# Editing an antibody against 8-oxo-dGTP diphosphatase

The starting design is an antibody Fv that rests on its target, an 8-oxo-dGTP diphosphatase from Acidobacteriota, mainly through its light-chain loops. All structures, and all verdicts on whether an edit raises, lowers or preserves binding, are computed rather than measured.

Target sequence: MRDVVVSAAVIERDDAFLLTRRAVDTHLGGRWEFPGGKAEAGETLDATLVREIREELGCGVEVGPLLLTTRHAYPDVHVELHFFSARLVGEPLPQLGQEMRWVARDALEALYLPEADADLVAMLTATDRAPEVHE

Starting design: VH: QVQLVQSGAEVVKPGASVKVSCKASGYTSNNYSIHWVRQAPGQGLEWIGSITIFSGITNYAQKFQGRATLTVDTSISTAYMELSRLRSDDTAVYYCTRMVLGGGIRIDVWGKGTTVTVSS VL: DIVMTQTPLSLSVTPGQPASISCKSSQSSSQSILRLGLSWYLQKPGQSPQSLIYKASNRHSGVPDRFSGSGSGTDFTLKISRVEAEDVGVYYCGQLLFYPITFGSGTKVEIK

The two are predicted to dock like this:
């Protein structure tokens, strides 16, 4: 039984979100994910994102406020996932052989994503309805 | 009901420092951040910076970087803002606010404000 | 820095009439999620600000339903369906999604 803390970036451009798919994940069924990774010992969650984005995409990132924290239990690991708003500094270019895609907001729900991302996707794809419709 | 109770008014001289406290009372957890916002007389709202209570991570507006210091003492649920090298244009009401995430990112509580007057 | 531009800067309203306040973000073409942190506040005379709207259209608890927010992308609106005397004050929009957090310059609402 292990606890893992993950930091992930929500990066939007022109109503589309940046997602990546590792080569190993295409072998394992092709899950897409928001860019990020595991926090290292003594590393803050924003520093985790800066390091991971540089490593994966070869560019900088301005880390914004925390949008959502989720917790998800898998058989052998408990994942605590922190989603931050973020903006790229420079242009992303995959550095590790991963696929990269700008996914339209209305296409996020059809995308194969980890179960831990479900609440974020619901937040990002929610319609802009007035809350007083029923009144 | 959560309240943010701020320390009292301060009158200070140019070049000095001020430290304003902000105590959270009522039902609280460590799952929030404290954001400091000031308002000079007759002016709008200006964000100074934030501190995330759980992690202690701080963020500052560039204008205040190097002059503002945000800290928290979780044992007494109190956040602090220290502003150094004060100038007359730092005269303002300083608010602490609570930012939360559940149901959407939002400021759900405003402190009453602490008037800081920088007077020569 | 994201600049939030409010219009009008001042608004004089006959009691019982509607009012509308615009808030426009300088983030023009690349960020549609700004609505997730788009907020509205009222500062009544002599008081601290109070939160009215979050997520562009959600009312905070206790906020009367005559207040409504809308918008997406870069353009947001606060509407008051019928202005009452207690609604007098300065209204601010704010974006909470990117650092530095920024507010509009305010819209002063008065009763004429």

Numbering is sequential along each chain and follows no antibody scheme.

In CDR-L1, light-chain Ser32 hydrogen-bonds to target Glu12 and Asp15, light-chain Ile33 lies against target Glu12 and Phe17, and light-chain Leu36 meets target Met123. In CDR-L3, light-chain Leu97, Phe98 and Tyr99 cover target Gly64, Pro65, Leu67 and Arg87, with backbone hydrogen bonds to target Ser85 and Arg87. Heavy-chain Leu101 sits on target Leu66 and Leu67, and heavy-chain Ile57 on target Thr44 and Asp46.

Each mutant is made from, and compared with, the best design so far, called the template.

## Light-chain S32N and L97R

What happens when serine becomes asparagine and leucine becomes arginine?

Prediction: This mutant is predicted to bind far worse, and the template stays. It cannot be placed reliably on the target, so its contacts are unknown. Arginine may put a charge where leucine meets nonpolar target Leu67, or asparagine may disturb the hydrogen bonds to target Glu12 and Asp15.

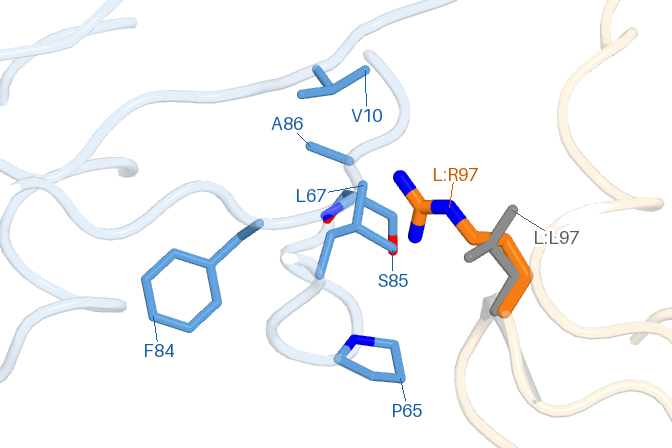
Light-chain L97R is laid onto the template's pose near target Pro65, Leu67 and Ser85, with the old side chain gray, the new one orange and target residues blue. Here and below, any dashes link polar atoms that lie close in one sampled model; the text goes by what most predictions agree on, which may be fewer bonds.

## Light-chain S32L

How does leucine fare in place of a hydrogen-bonding serine?

Prediction: The edit is predicted to be harmless but brings no gain, so the template stays. The side-chain hydrogen bonds to target Glu12 and Asp15 disappear, while the backbone bond survives and leucine rests against target Glu12, Phe17 and Arg105. Light-chain Arg35 also escapes the like charge of target Arg105, though it loses a bond to target Ala126. The gains and losses seem to cancel.

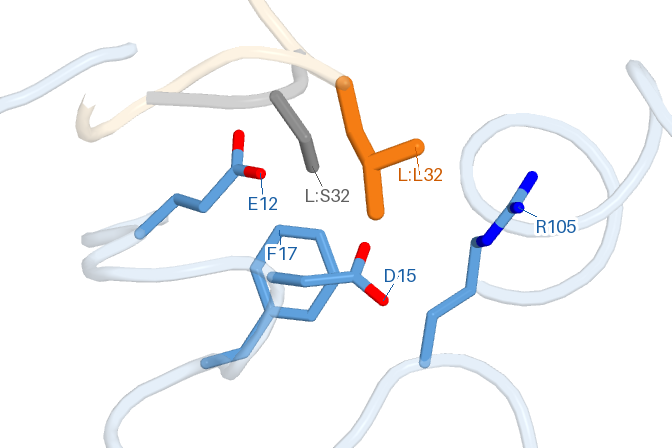
Light-chain S32L is shown with target Glu12, Asp15, Phe17 and Arg105.

## Heavy-chain L101G and light-chain Y99D

What follows from glycine in CDR-H3 and aspartate in CDR-L3?

Prediction: Predicted affinity is far lower, and neither edit is kept. No dependable model of the complex emerges. The original side chains cover the largely nonpolar target stretch from Gly64 to Leu67. Glycine offers it no side chain and aspartate is costly to bury, so either could be responsible.

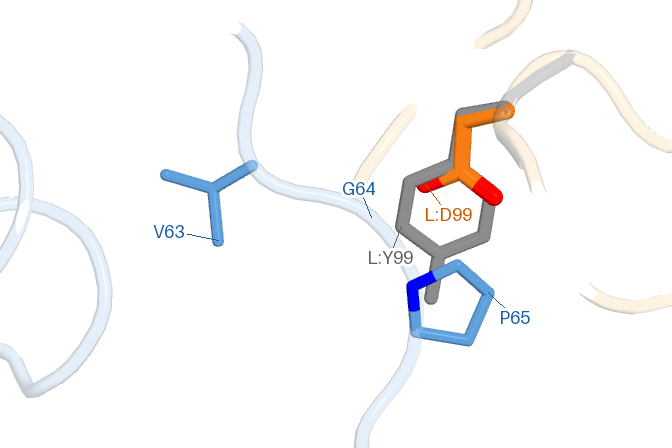
Light-chain Y99D is overlaid on the template's pose beside target Val63, Gly64 and Pro65.

## Heavy-chain I105F and light-chain Y99F

What does phenylalanine do at both positions?

Prediction: The pair is predicted to be harmful and is dropped. Light-chain Phe99 keeps the tyrosine's contacts. Heavy-chain Phe105 presses on target Pro65 and Leu67, where isoleucine only grazes the surface, but heavy-chain Leu101 loses target Leu67. The larger ring may crowd its neighbor, although the missing tyrosine hydroxyl could also matter.

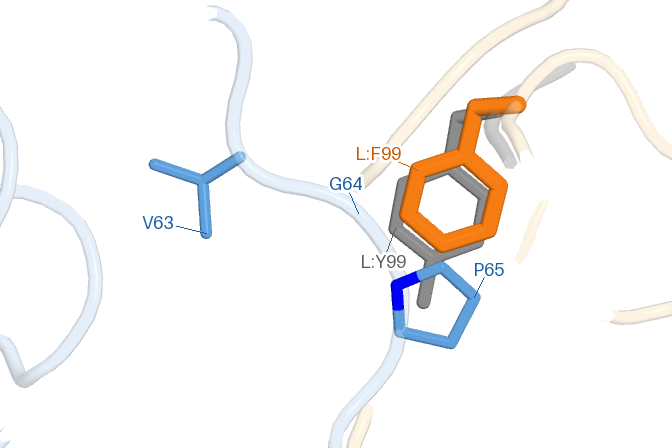
Light-chain Y99F appears with target Val63, Gly64 and Pro65.

## Heavy-chain L101T

How does a smaller, more polar side chain compare with leucine?

Prediction: The edit is predicted to be advantageous, and this mutant becomes the template. Threonine touches target Leu66 and Leu67 just as leucine does, so the contacts do not explain the gain. Its compact, branched shape may fit this part of the loop more easily.

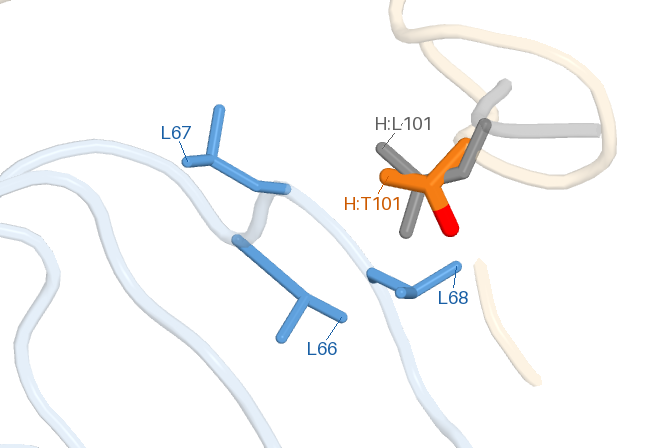
Heavy-chain L101T is shown beside target Leu66, Leu67 and Leu68.

## Light-chain L36F and L97F

What if two interface leucines become aromatic?

Prediction: Together the edits are predicted to be very damaging, and the template stays. Light-chain Phe36 still meets target Met123, and light-chain Phe97 keeps target Leu67 and Ser85, but light-chain Ile33 loses its backbone hydrogen bond to target Glu12. Extra bulk at either site may push CDR-L1 out of position.

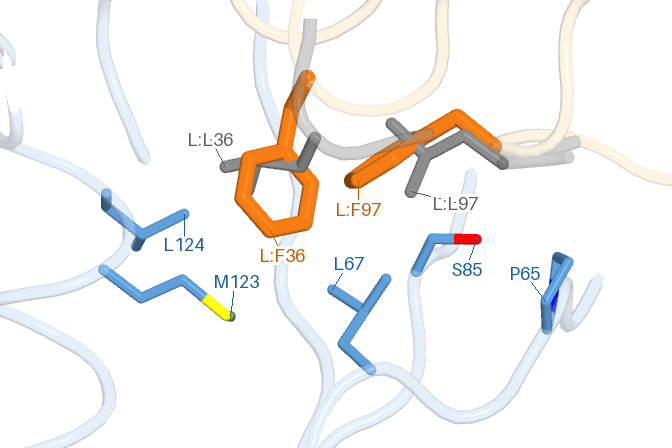
Light-chain L97F and L36F are shown with target Pro65, Leu67, Ser85, Met123 and Leu124.

## Heavy-chain N31D and light-chain Q31G

What comes of aspartate and glycine at the rim of the interface?

Prediction: Predicted affinity is higher, and both edits join the template. Heavy-chain Asp31 brushes target Thr69, whereas asparagine has no stable contact. Light-chain residue 31 only grazes target Glu12 before and after. Such faint contacts leave the gain unexplained. Glycine might relax the loop, but neither edit can be credited alone.

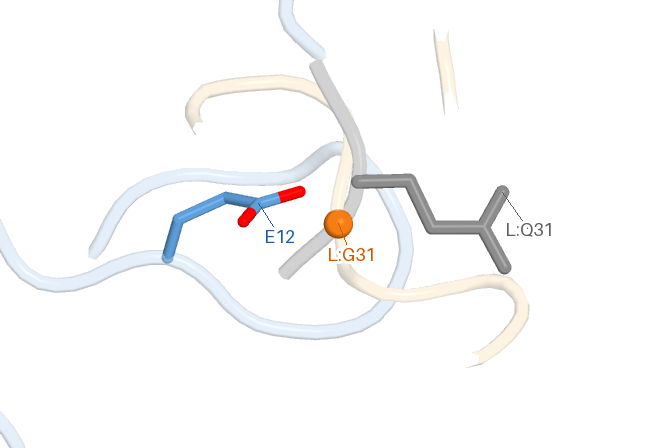
Light-chain Q31G is shown near target Glu12.

## Heavy-chain M99Y and light-chain L97I

What is the effect of tyrosine in CDR-H3 with isoleucine in CDR-L3?

Prediction: This mutant is predicted to bind better and becomes the template. Methionine makes no lasting contact, whereas heavy-chain Tyr99 lies against target Pro65 and hydrogen-bonds to the backbone of target Leu66. Light-chain Ile97 keeps its backbone bond to target Ser85 but gives up its packing there and on target Leu67.

The antibody also shifts, bringing heavy-chain Ile105 onto target Leu67, light-chain Ser30 onto target Glu12, and light-chain Ser32 into a hydrogen bond with target Arg105. Aromatic rings pair well with proline, making tyrosine a plausible contributor, but the edits are not tested separately.

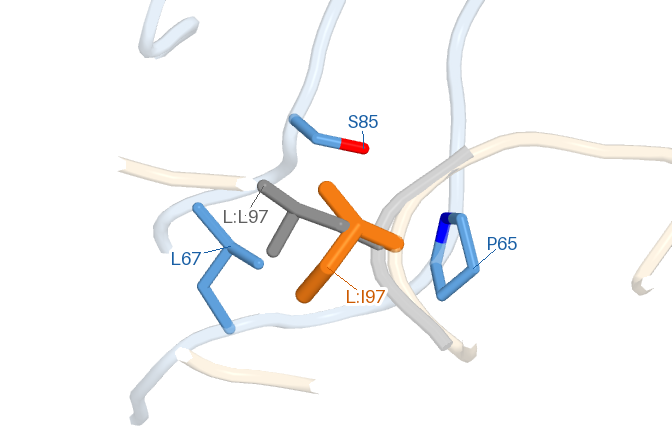
Light-chain L97I appears with target Pro65, Leu67 and Ser85.

## Light-chain G31D and L96G

What happens when one loop gains an acid and another sheds a side chain?

Prediction: Predicted affinity is lower, so the template stands. Before and after, light-chain positions 31 and 96 only skim target Glu12 and Pro65, respectively. Yet heavy-chain Tyr99 loses its packing and hydrogen bond, and light-chain Ser30 stops packing against target Glu12. The leucine may brace the tyrosine, and aspartate may repel the glutamate.

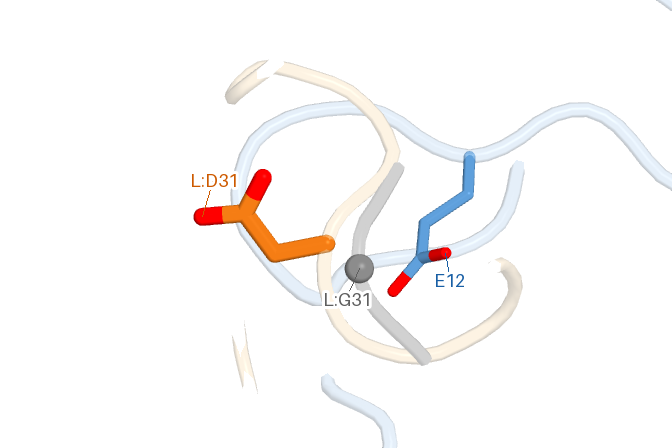
Light-chain G31D is shown near target Glu12.

## Light-chain L36K and S57D

How does the interface respond to two new charges?

Prediction: The pair is predicted to be strongly harmful and is discarded. Lysine trades leucine's packing on target Met123 for a hydrogen bond to its backbone. Aspartate sits close to negatively charged target Asp128, which serine hardly reaches, and light-chain Ile33 loses target Phe17. Lost nonpolar contact and charge repulsion are both plausible causes.

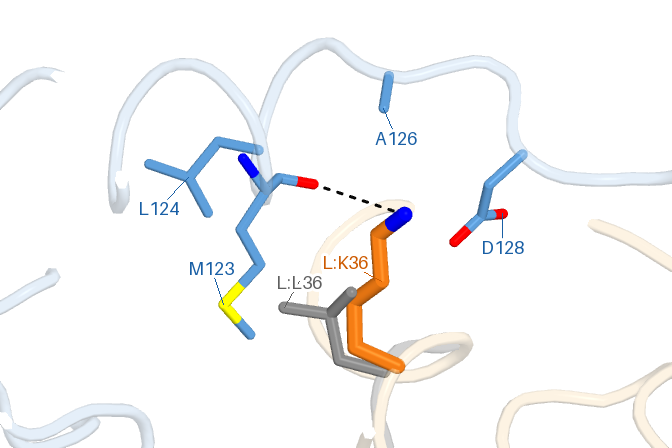
Light-chain L36K is shown with target Met123, Leu124, Ala126 and Asp128.

## Light-chain G31S and F98Y

What do two added hydroxyl groups do?

Prediction: Predicted affinity is about the same, and the template stays. Light-chain Ser31 hydrogen-bonds to target Glu12, which glycine only grazes, and light-chain Tyr98 adds target Ser85 to the ring's contact with target Arg87. Light-chain Ser32 loses its bond to target Arg105, perhaps offsetting these gains.

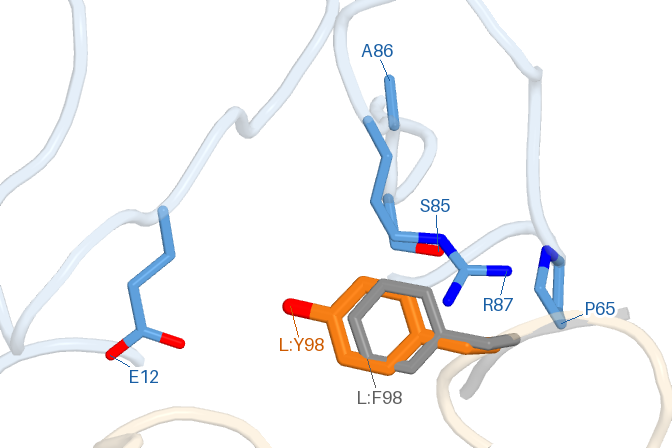
Light-chain F98Y appears with target Ser85, Ala86 and Arg87.

## Light-chain R35T

What if a long, charged arginine becomes threonine?

Prediction: The edit is predicted to be tolerated, with no gain, and is not adopted. In the template, arginine rests on target Asp128 and forms a salt bridge with it, while threonine makes no stable contact. The bridge apparently adds little, as is common when water competes for both charges.

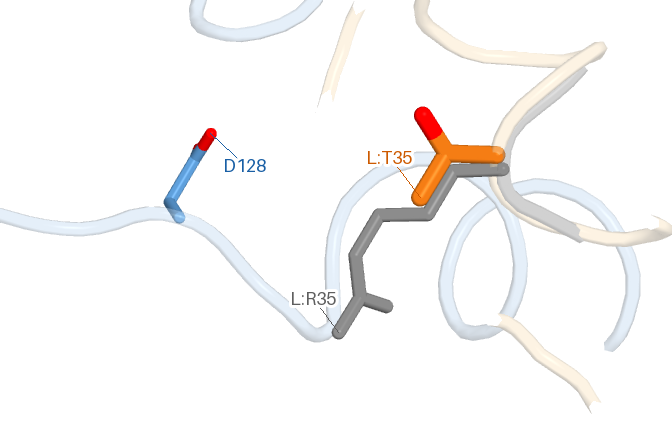
Light-chain R35T is shown beside target Asp128.

## Light-chain S29G

How does removing this serine's side chain affect the design?

Prediction: The mutant is predicted to bind about as well as the template, which stays. Glycine keeps the backbone-to-backbone hydrogen bond with target Asp14 and adds one with target Asp15. As the antibody shifts, light-chain Ser32 gains contact with target Phe17 but loses its bonds to target Asp15 and Arg105, apparently an even exchange.

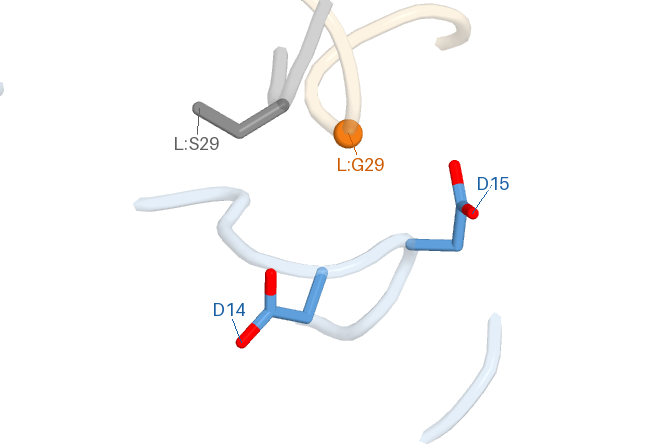
Light-chain S29G is shown with target Asp14 and Asp15.

## Light-chain S29R

What does arginine do at the same position?

Prediction: Predicted affinity is essentially unchanged, and the edit is not kept. Arginine retains the backbone bond and forms a salt bridge with target Asp14, but also lies against positively charged target Arg13. Since serine, glycine and arginine fare alike, their shared backbone bond probably matters more than the side chain.

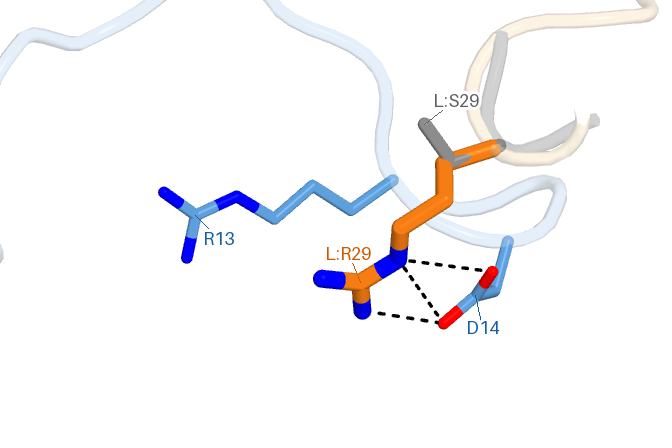
Light-chain S29R is shown with target Arg13 and Asp14.

## The final design

The best design carries heavy-chain N31D, M99Y and L101T with light-chain Q31G and L97I. It is predicted to bind far better than the starting design, and its interface is modelled with confidence.

Final design: VH: QVQLVQSGAEVVKPGASVKVSCKASGYTSNDYSIHWVRQAPGQGLEWIGSITIFSGITNYAQKFQGRATLTVDTSISTAYMELSRLRSDDTAVYYCTRYVTGGGIRIDVWGKGTTVTVSS VL: DIVMTQTPLSLSVTPGQPASISCKSSQSSSGSILRLGLSWYLQKPGQSPQSLIYKASNRHSGVPDRFSGSGSGTDFTLKISRVEAEDVGVYYCGQLIFYPITFGSGTKVEIK

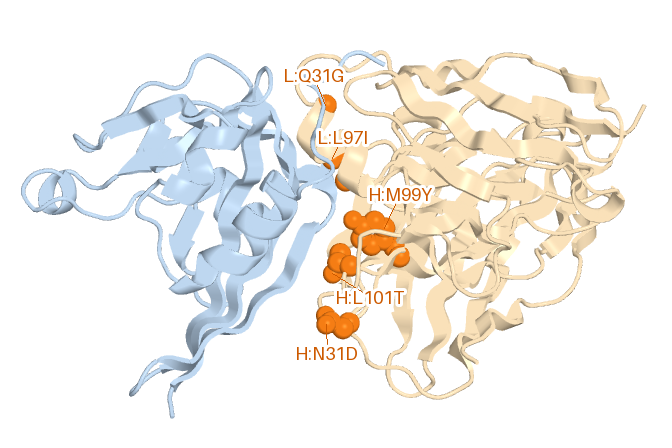
The whole final complex shows the target in pale blue, the binder in pale orange and the side chains that differ from the start as orange spheres.

## What does this target want from a binder?

The predictions favor uncharged cover for target Gly64 to Leu67: tyrosines at heavy-chain 99 and light-chain 99 against the proline, with compact heavy-chain Thr101 and Ile105 on the leucines. The favored design also keeps aliphatic residues at light-chain 96 and 97, an aromatic ring at light-chain 98 on target Arg87, and leucine at light-chain 36 on target Met123.

Around target Glu12 to Phe17, the predictions favor backbone hydrogen bonds from CDR-L1, alongside nonpolar light-chain Ile33. Side chains at light-chain 29, 32 and 35 have room to vary, and a salt bridge from this loop brings no clear predicted benefit.

The warnings all come from paired edits, so individual blame is uncertain. The predictions disfavor charge or aromatic bulk at light-chain 36 and 97, a larger ring at heavy-chain 105, glycine at heavy-chain 101 or light-chain 96, and aspartate facing the target's nonpolar stretch, Glu12 or Asp128.